The target was maltose O-acetyltransferase.

Target sequence: MSSQFEQLGNKVLLRRPLNVVGAGNMRIGDASTVGKGSTLSAWKTTGLAMKGLIIGHDTHIGEYAHITCAHHIVIGNHVLTGRWITITDNAHGEYTAAMLECPPIDRPITSKGAVIIGDKVWLGDKVTILSGVTIGDQAIVGANAVVTSDVPSRAIVAGNPARIIKVLED

Starting minibinder sequence: SEEELDRKAREFVRNIRSAEGSPEAAALLRELFESLGISVSDKDIEGLAELMLIQRAMLDEEDFFSFAREFIRFFISLRASQ

Computed backbone of the complex, before any changes:
Amino acid sequence: MSSQFEQLGNKVLLRRPLNVVGAGNMRIGDASTVGKGSTLSAWKTTGLAMKGLIIGHDTHIGEYAHITCAHHIVIGNHVLTGRWITITDNAHGEYTAAMLECPPIDRPITSKGAVIIGDKVWLGDKVTILSGVTIGDQAIVGANAVVTSDVPSRAIVAGNPARIIKVLED
Amino acid sequence: SEEELDRKAREFVRNIRSAEGSPEAAALLRELFESLGISVSDKDIEGLAELMLIQRAMLDEEDFFSFAREFIRFFISLRASQ
């Protein structure tokens, strides 16, 4: 497993069972962890440019995470996530009237852009981060939140869809 | 220590269970941060108190305890990294 990654830092802990698809498109920094039962995918599917899944150093991904990259996902340093998180830069199709006549599984996979998560971010349990979202440094995302829009640095967000509760002072 | 973290979280969850709104939650949260030696502005306390009340309403008791415990761990870790 370790020899298949584009880059795997020192003291990285990948807890088993772990499903990894496309490790050659993944970089994981020193001292980071991925909890058991997780899935990491970085697979070129529909002509999207594959820039890869990048996880920084000292970042701790919880158990049963699903991180699915079709284009680009960056998770910074000193990030802490809860269990059962979902981070994806893609989805099946657009929701147009014409597309809705097509079964979801047959719709082409699309992306609204990269997902970028900054440093020292805390994601609670069961958080979902959707395509094209940037989460600034030191943001806090409450448990069960669904993040559909950018989160400023030092912001506290919660809910589905996530809304800004407050931006913390420096 | 992990034992102190658990104790702080259990106490906080017990006390906030009966808080009626943001002022009470903010007061409890201020006491928690003071006991941890963490300095947080009154404005930031208000936002964090709102988060705690939202999470209390959304999570069952076990999950809220887990959230509170990790909340404390996160702020301790953030202080140490400064």
């Amino acid at each position: 497993m370790s020899s298949q990654f584009e880059q795997l830092g020192n003291k990285v802990l990948l807890r088993r069972p772990l499903n990894v698809v496309g490790a050659g498109n993944m970089r994981i920094g020193d001292a980071s962890t991925v909890g058991k039962g997780s899935t990491l995918s970085a697979w070129k599917t529909t002509g999207l440019a594959m820039k890869g899944l990048i996880i920084g150093h000292d970042t701790h991904i919880g158990e049963y995470a699903h991180i699915t990259c079709a284009h680009h996902i960056v998770i910074g340093n000193h990030v802490l996530t809860g269990r059962w998180i979902t981070i994806t830069d893609n989805a099946h199709g657009e929701y147009t009237a014409a597309m809705l006549e097509c079964p979801p599984i047959d719709r082409p996979i699309t992306s609204k852009g990269a997902v970028i998560i900054g440093d020292k971010v805390w994601l609670g349990d069961k958080v979902t981060i959707l395509s094209g979202v940037t989460i600034g440094d030191q943001a806090i995302v409450g448990a069960n939140a669904v993040v559909t829009s950018d989160v400023p640095s030092r912001a506290i967000v919660a809910g589905n869809p996530a809304r800004i509760i407050k931006v913390l002072e420096d | 220590s992990e034992e102190e973290l658990d104790r702080k979280a259990r106490e906080f969850v017990r006390n906030i269970r009966s808080a009626e709104g943001s002022p009470e939650a903010a007061a409890l949260l201020r006491e928690l941060f003071e006991s941890l030696g963490i300095s947080v502005s009154d404005k930031d306390i208000e936002g964090l108190a709102e988060l705690m009340l939202i999470q209390r309403a959304m999570l069952d008791e076990e999950d809220f305890f887990s959230f509170a415990r990790e909340f404390i761990r996160f702020f301790i870790s953030l202080r140490a990294s400064q």

All structures and outcomes described here were predicted computationally, and none was tested by experiment.

The first variant carried the swap F74->Y in binder helix 4 and was expected to enhance affinity greatly over the starting design. Phenylalanine had rested against target K120, W122 and I140. Tyrosine kept those contacts, reached target L80 and formed a hydrogen bond to the backbone of K120. The added hydroxyl probably anchored a ring that already fitted well. This variant became the reference, the design on which further swaps were made and against which they were judged.

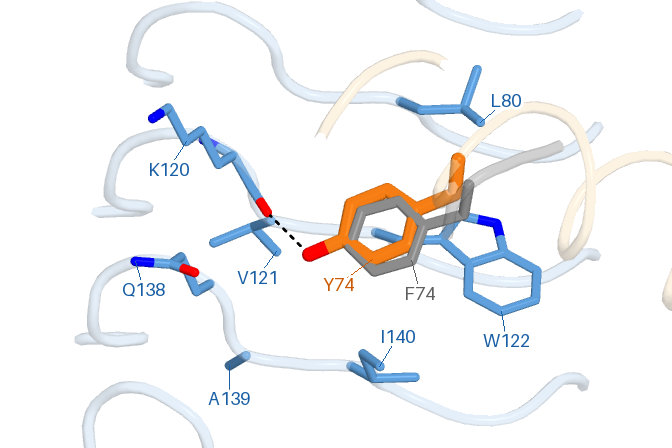
F74->Y beside target L80, K120, W122 and I140, with the old side chain in gray, the new one in orange and target residues in blue. The close-ups each come from a single predicted structure, whose polar contacts are dashed; a bond that most other predictions lack is treated as absent in the text.

E50->P, in helix 3, was predicted to be strongly deleterious. Both side chains touched target I165, so the local contact did not explain the result. Proline lacks the backbone amide hydrogen used in helical hydrogen bonding and may have distorted the helix. The reference kept E50.

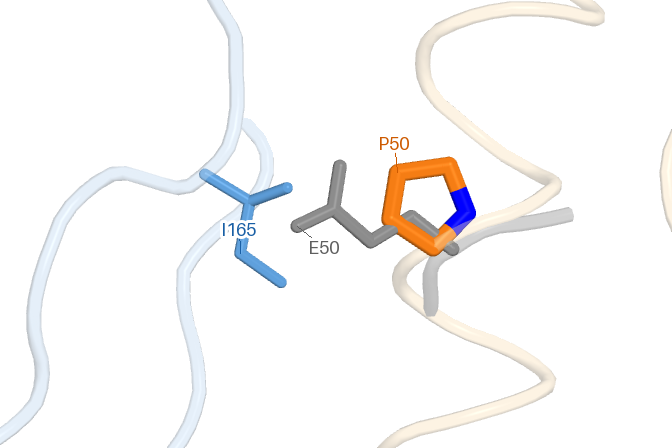
E50->P next to target I165.

The swap L51->F, also in helix 3, was expected to reduce affinity sharply and was dropped. Leucine had contacted target I156, while phenylalanine also reached I140, G142 and A158. Elsewhere, binder Q55 lost its packing against target A143, and binder D63 switched its salt bridge from target K126 to R83. The ring may have made room for itself by displacing its neighbors.

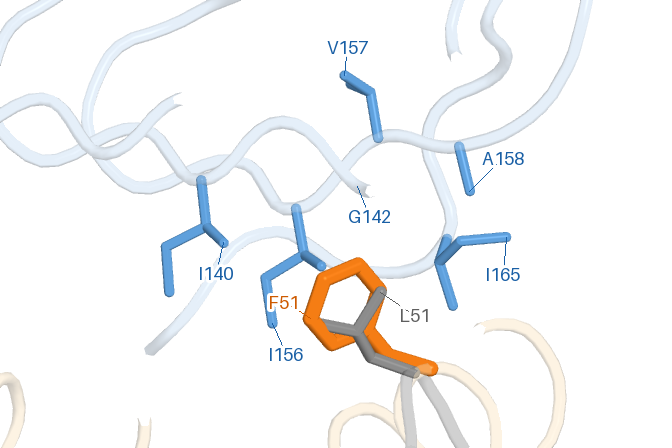
L51->F among target I140, G142, I156 and A158.

Together, D44->A in helix 3 and F67->M in helix 4 were predicted to be neutral. Alanine retained contact with target L168 and gave up hydrogen bonds to the backbone of E169 and D170, but it also removed a negative charge near D170. Methionine held on to target W122 while losing G142 and A143. Relief of repulsion may have offset the lost contacts, although the two swaps could not be judged separately. Neither was kept.

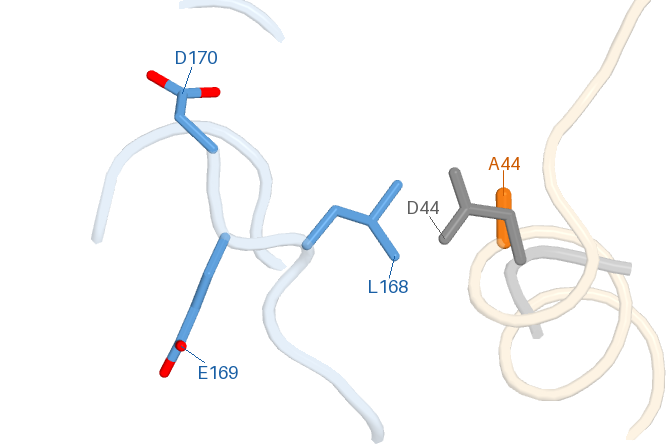
D44->A near target L168, E169 and D170.

For Q55->W in helix 3, the prediction was a large reduction in affinity. Glutamine had fitted against target G142 and A143 and hydrogen-bonded to the A143 backbone. The variant could not be placed reliably on the target, so its contacts were unknown. Plausibly, the bulky indole could not reproduce that close approach to the backbone. Q55 stayed.

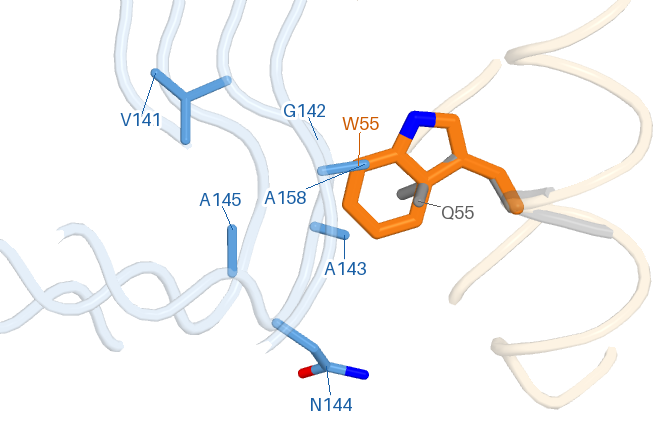
Q55->W, with the variant overlaid on the reference pose, near target G142, A143 and N144.

E70->Q in helix 4 was predicted to be highly beneficial. Glutamate had simply leaned on target W122, whereas glutamine added hydrogen bonds to W122 and D125. The two side chains are similar in size, but a neutral amide can donate a hydrogen bond to an aspartate that a carboxylate would repel, which likely explained the gain. The new reference carried both Y74 and Q70.

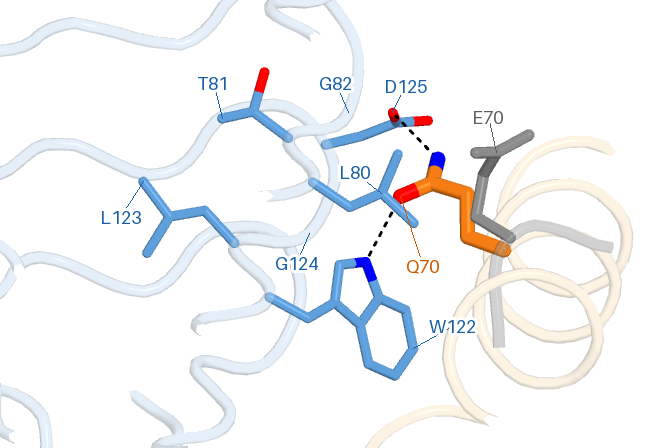
E70->Q beside target W122 and D125.

The next variant combined L51->M with F71->Y in helix 4 and was expected to reduce affinity substantially. Methionine added target G142 and A158 to leucine's contacts with I156 and I165, and tyrosine met target W122 as phenylalanine had. However, binder S66 lost its hydrogen bonds to target R83 and D125, and binder F67 left target G142. Either swap could have shifted helix 4, and both were discarded.

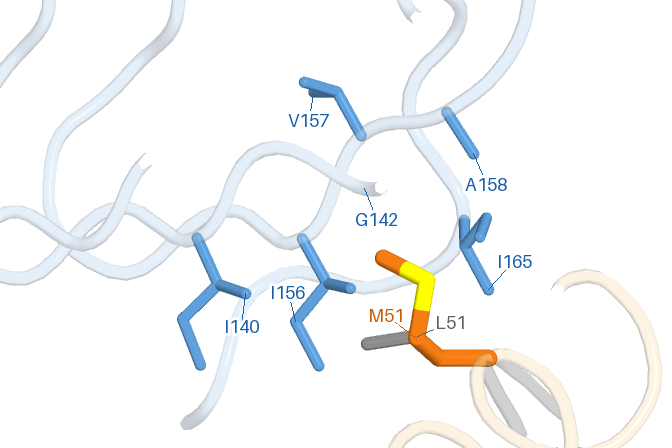
L51->M among target G142, I156, A158 and I165.

L51->F was then tried alone on the reference containing Q70, and it was again predicted to be strongly deleterious. The ring gained target I140 and G142, while binder F67 lost G142 and binder L48 lost target L168. As before, extra contacts at one position seemed to come at the expense of the surrounding fit. Leucine remained.

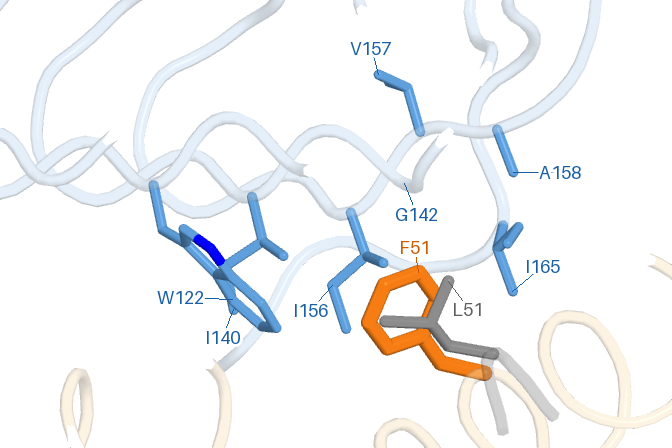
L51->F surrounded by target I140, G142, I156 and I165.

With F71->W, affinity was expected to fall steeply. Either ring contacted only target W122, so the larger one found no new partner. Binder E46 gained a salt bridge to target K166, but the binder lost contacts from F67 to target G142, L48 to target L168 and D44 to the target D170 backbone. The added bulk probably unsettled the packing, and the reference was unchanged.

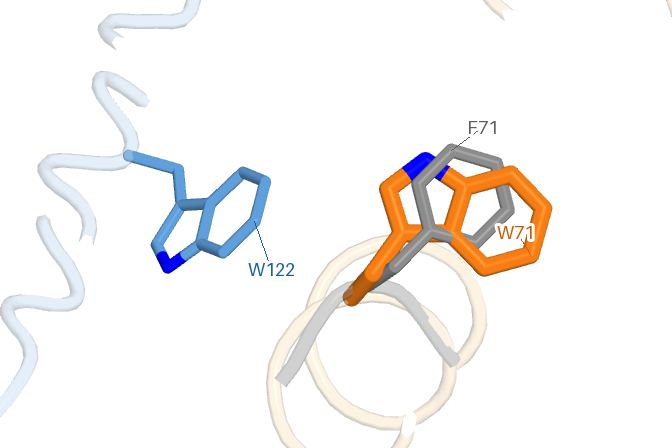
F71->W against target W122.

The swap R14->K in helix 1 was predicted to be neutral. Neither residue made a lasting contact with the target, and both are positively charged, which was consistent with so little change. It was not carried forward.

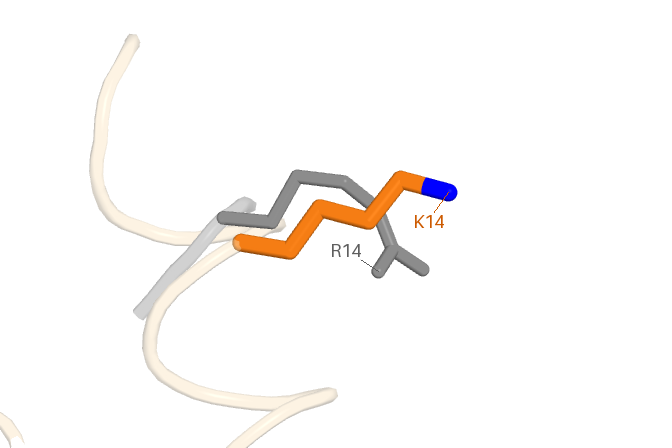
R14->K, with no target residue near enough to show.

D44->W was expected to leave affinity about the same. Aspartate's hydrogen bonds to the backbone of target E169 and D170 disappeared, along with its unfavorable charge near D170. Tryptophan instead spread over target I140, R154, I156 and L168. This position apparently could trade polar contacts for nonpolar ones at little net cost. The reference retained D44.

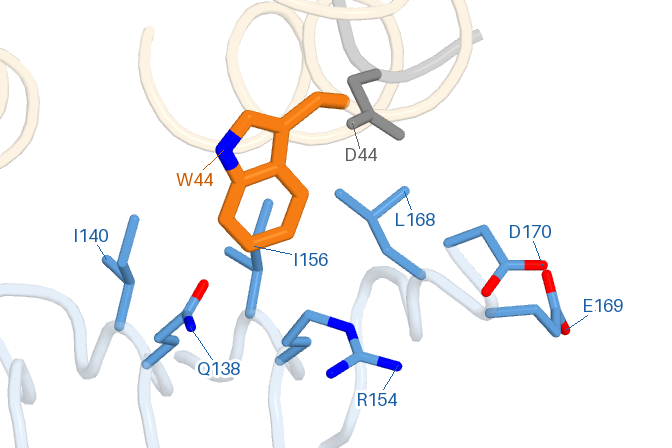
D44->W near target I140, R154, I156 and L168.

At the adjacent position in helix 3, K43->Y was predicted to be deleterious. Lysine had formed a salt bridge with target E169, while tyrosine found no stable partner, and binder D44 lost its hydrogen bonds to the target backbone. The salt bridge had also vanished in the neutral variant containing A44, so its loss alone may not explain the outcome. K43 was kept.

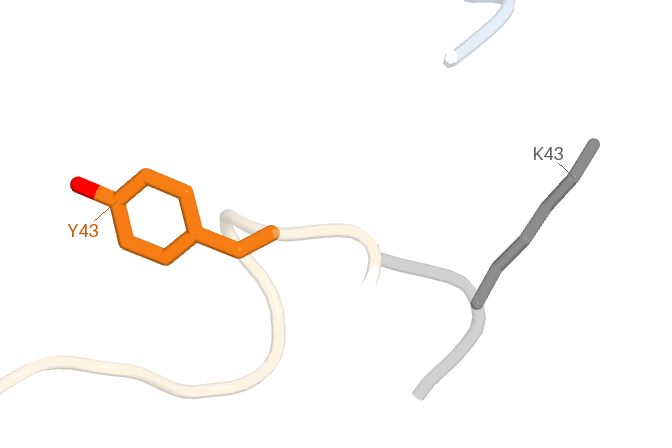
K43->Y, with the reference binder overlaid on the new pose and no target residue near enough to show.

Pairing D44->N with S81->L in helix 4 was expected to enhance affinity. Asparagine preserved the packing against target L168 and E169 and the hydrogen bond to the E169 backbone, while shedding both the bond to D170 and the repulsion from it. Serine had only grazed target H78 and K120, whereas leucine settled against both. Charge relief and fuller packing were both plausible causes, and no variant separated them. This design became the reference.

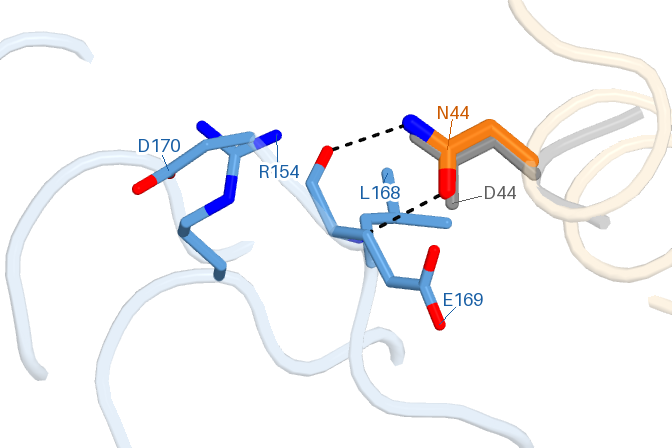
D44->N beside target L168, E169 and D170.

Q70->Y and R73->E, both in helix 4, were together predicted to be deleterious. Tyrosine lay across target L80, G82 and W122 but lacked glutamine's hydrogen bonds to W122 and D125. Binder position 73 still touched target L80 after its charge was reversed. The missing bonds were a likely cause, though the reversal may have contributed. The pair was set aside.

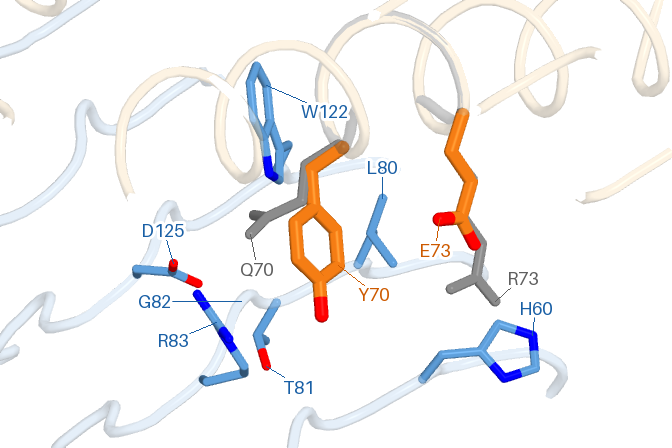
Q70->Y and R73->E near target L80, G82, W122 and D125.

Y74->M brought a large predicted loss of affinity and was not adopted. Methionine reached target L80, W122 and I140 but neither packed against K120 nor bonded to its backbone. Tyrosine had now outperformed two nonpolar residues here, which suggested that its hydroxyl mattered in addition to its hydrophobic surface.

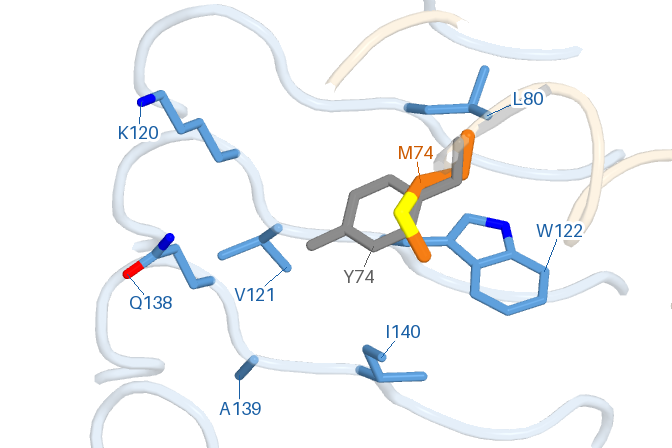
Y74->M among target L80, K120, W122 and I140.

A variant with L51->I and Q70->K was predicted to be severely deleterious. Isoleucine contacted target I156 as leucine had, but binder L48 lost I156 and binder F67 lost target A143. Lysine forfeited the hydrogen bonds to target W122 and D125 and brought a positive charge near target R83. That repulsion, the lost bonds or isoleucine's branching near the helix backbone could each have played a part. The reference stood.

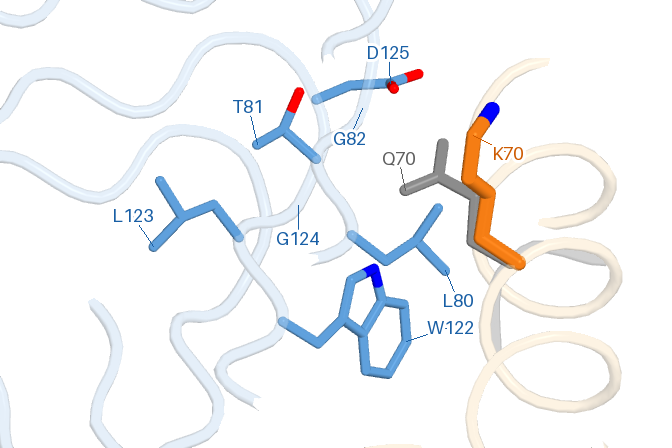
Q70->K near target L80, G82, W122 and D125.

The best design overall carried D44->N, E70->Q, F74->Y and S81->L. Its interface was modelled with confidence, and its predicted affinity was far greater than that of the starting design.

Final minibinder sequence: SEEELDRKAREFVRNIRSAEGSPEAAALLRELFESLGISVSDKNIEGLAELMLIQRAMLDEEDFFSFARQFIRYFISLRALQ

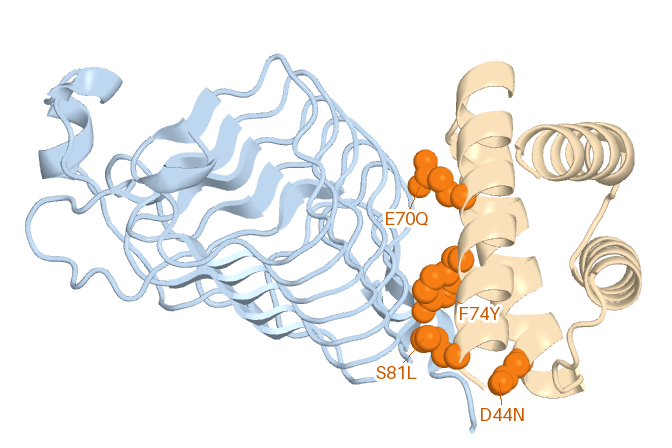
The final complex, with the target in pale blue, the binder in pale orange and the side chains changed from the start as orange spheres.

Against this target, the predictions favored a binder that surrounded target W122 with close packing and well-placed hydrogen bonds. The clearest preferences lay in binder helix 4: tyrosine at 74, bonding to the target K120 backbone, and a neutral amide at 70, bonding to target W122 and D125, with F67 and F71 alongside. In binder helix 3, they favored leucine at 51 against target I156, glutamine at 55 against the target A143 backbone and lysine at 43 near target E169. Binder position 44 tolerated varied side chains, and asparagine there was favored jointly with leucine at 81. The predictions argued against proline at 50, bulkier aromatic residues at 51, 55 or 71, and giving up the hydrogen bonds at 70 or 74 for packing alone.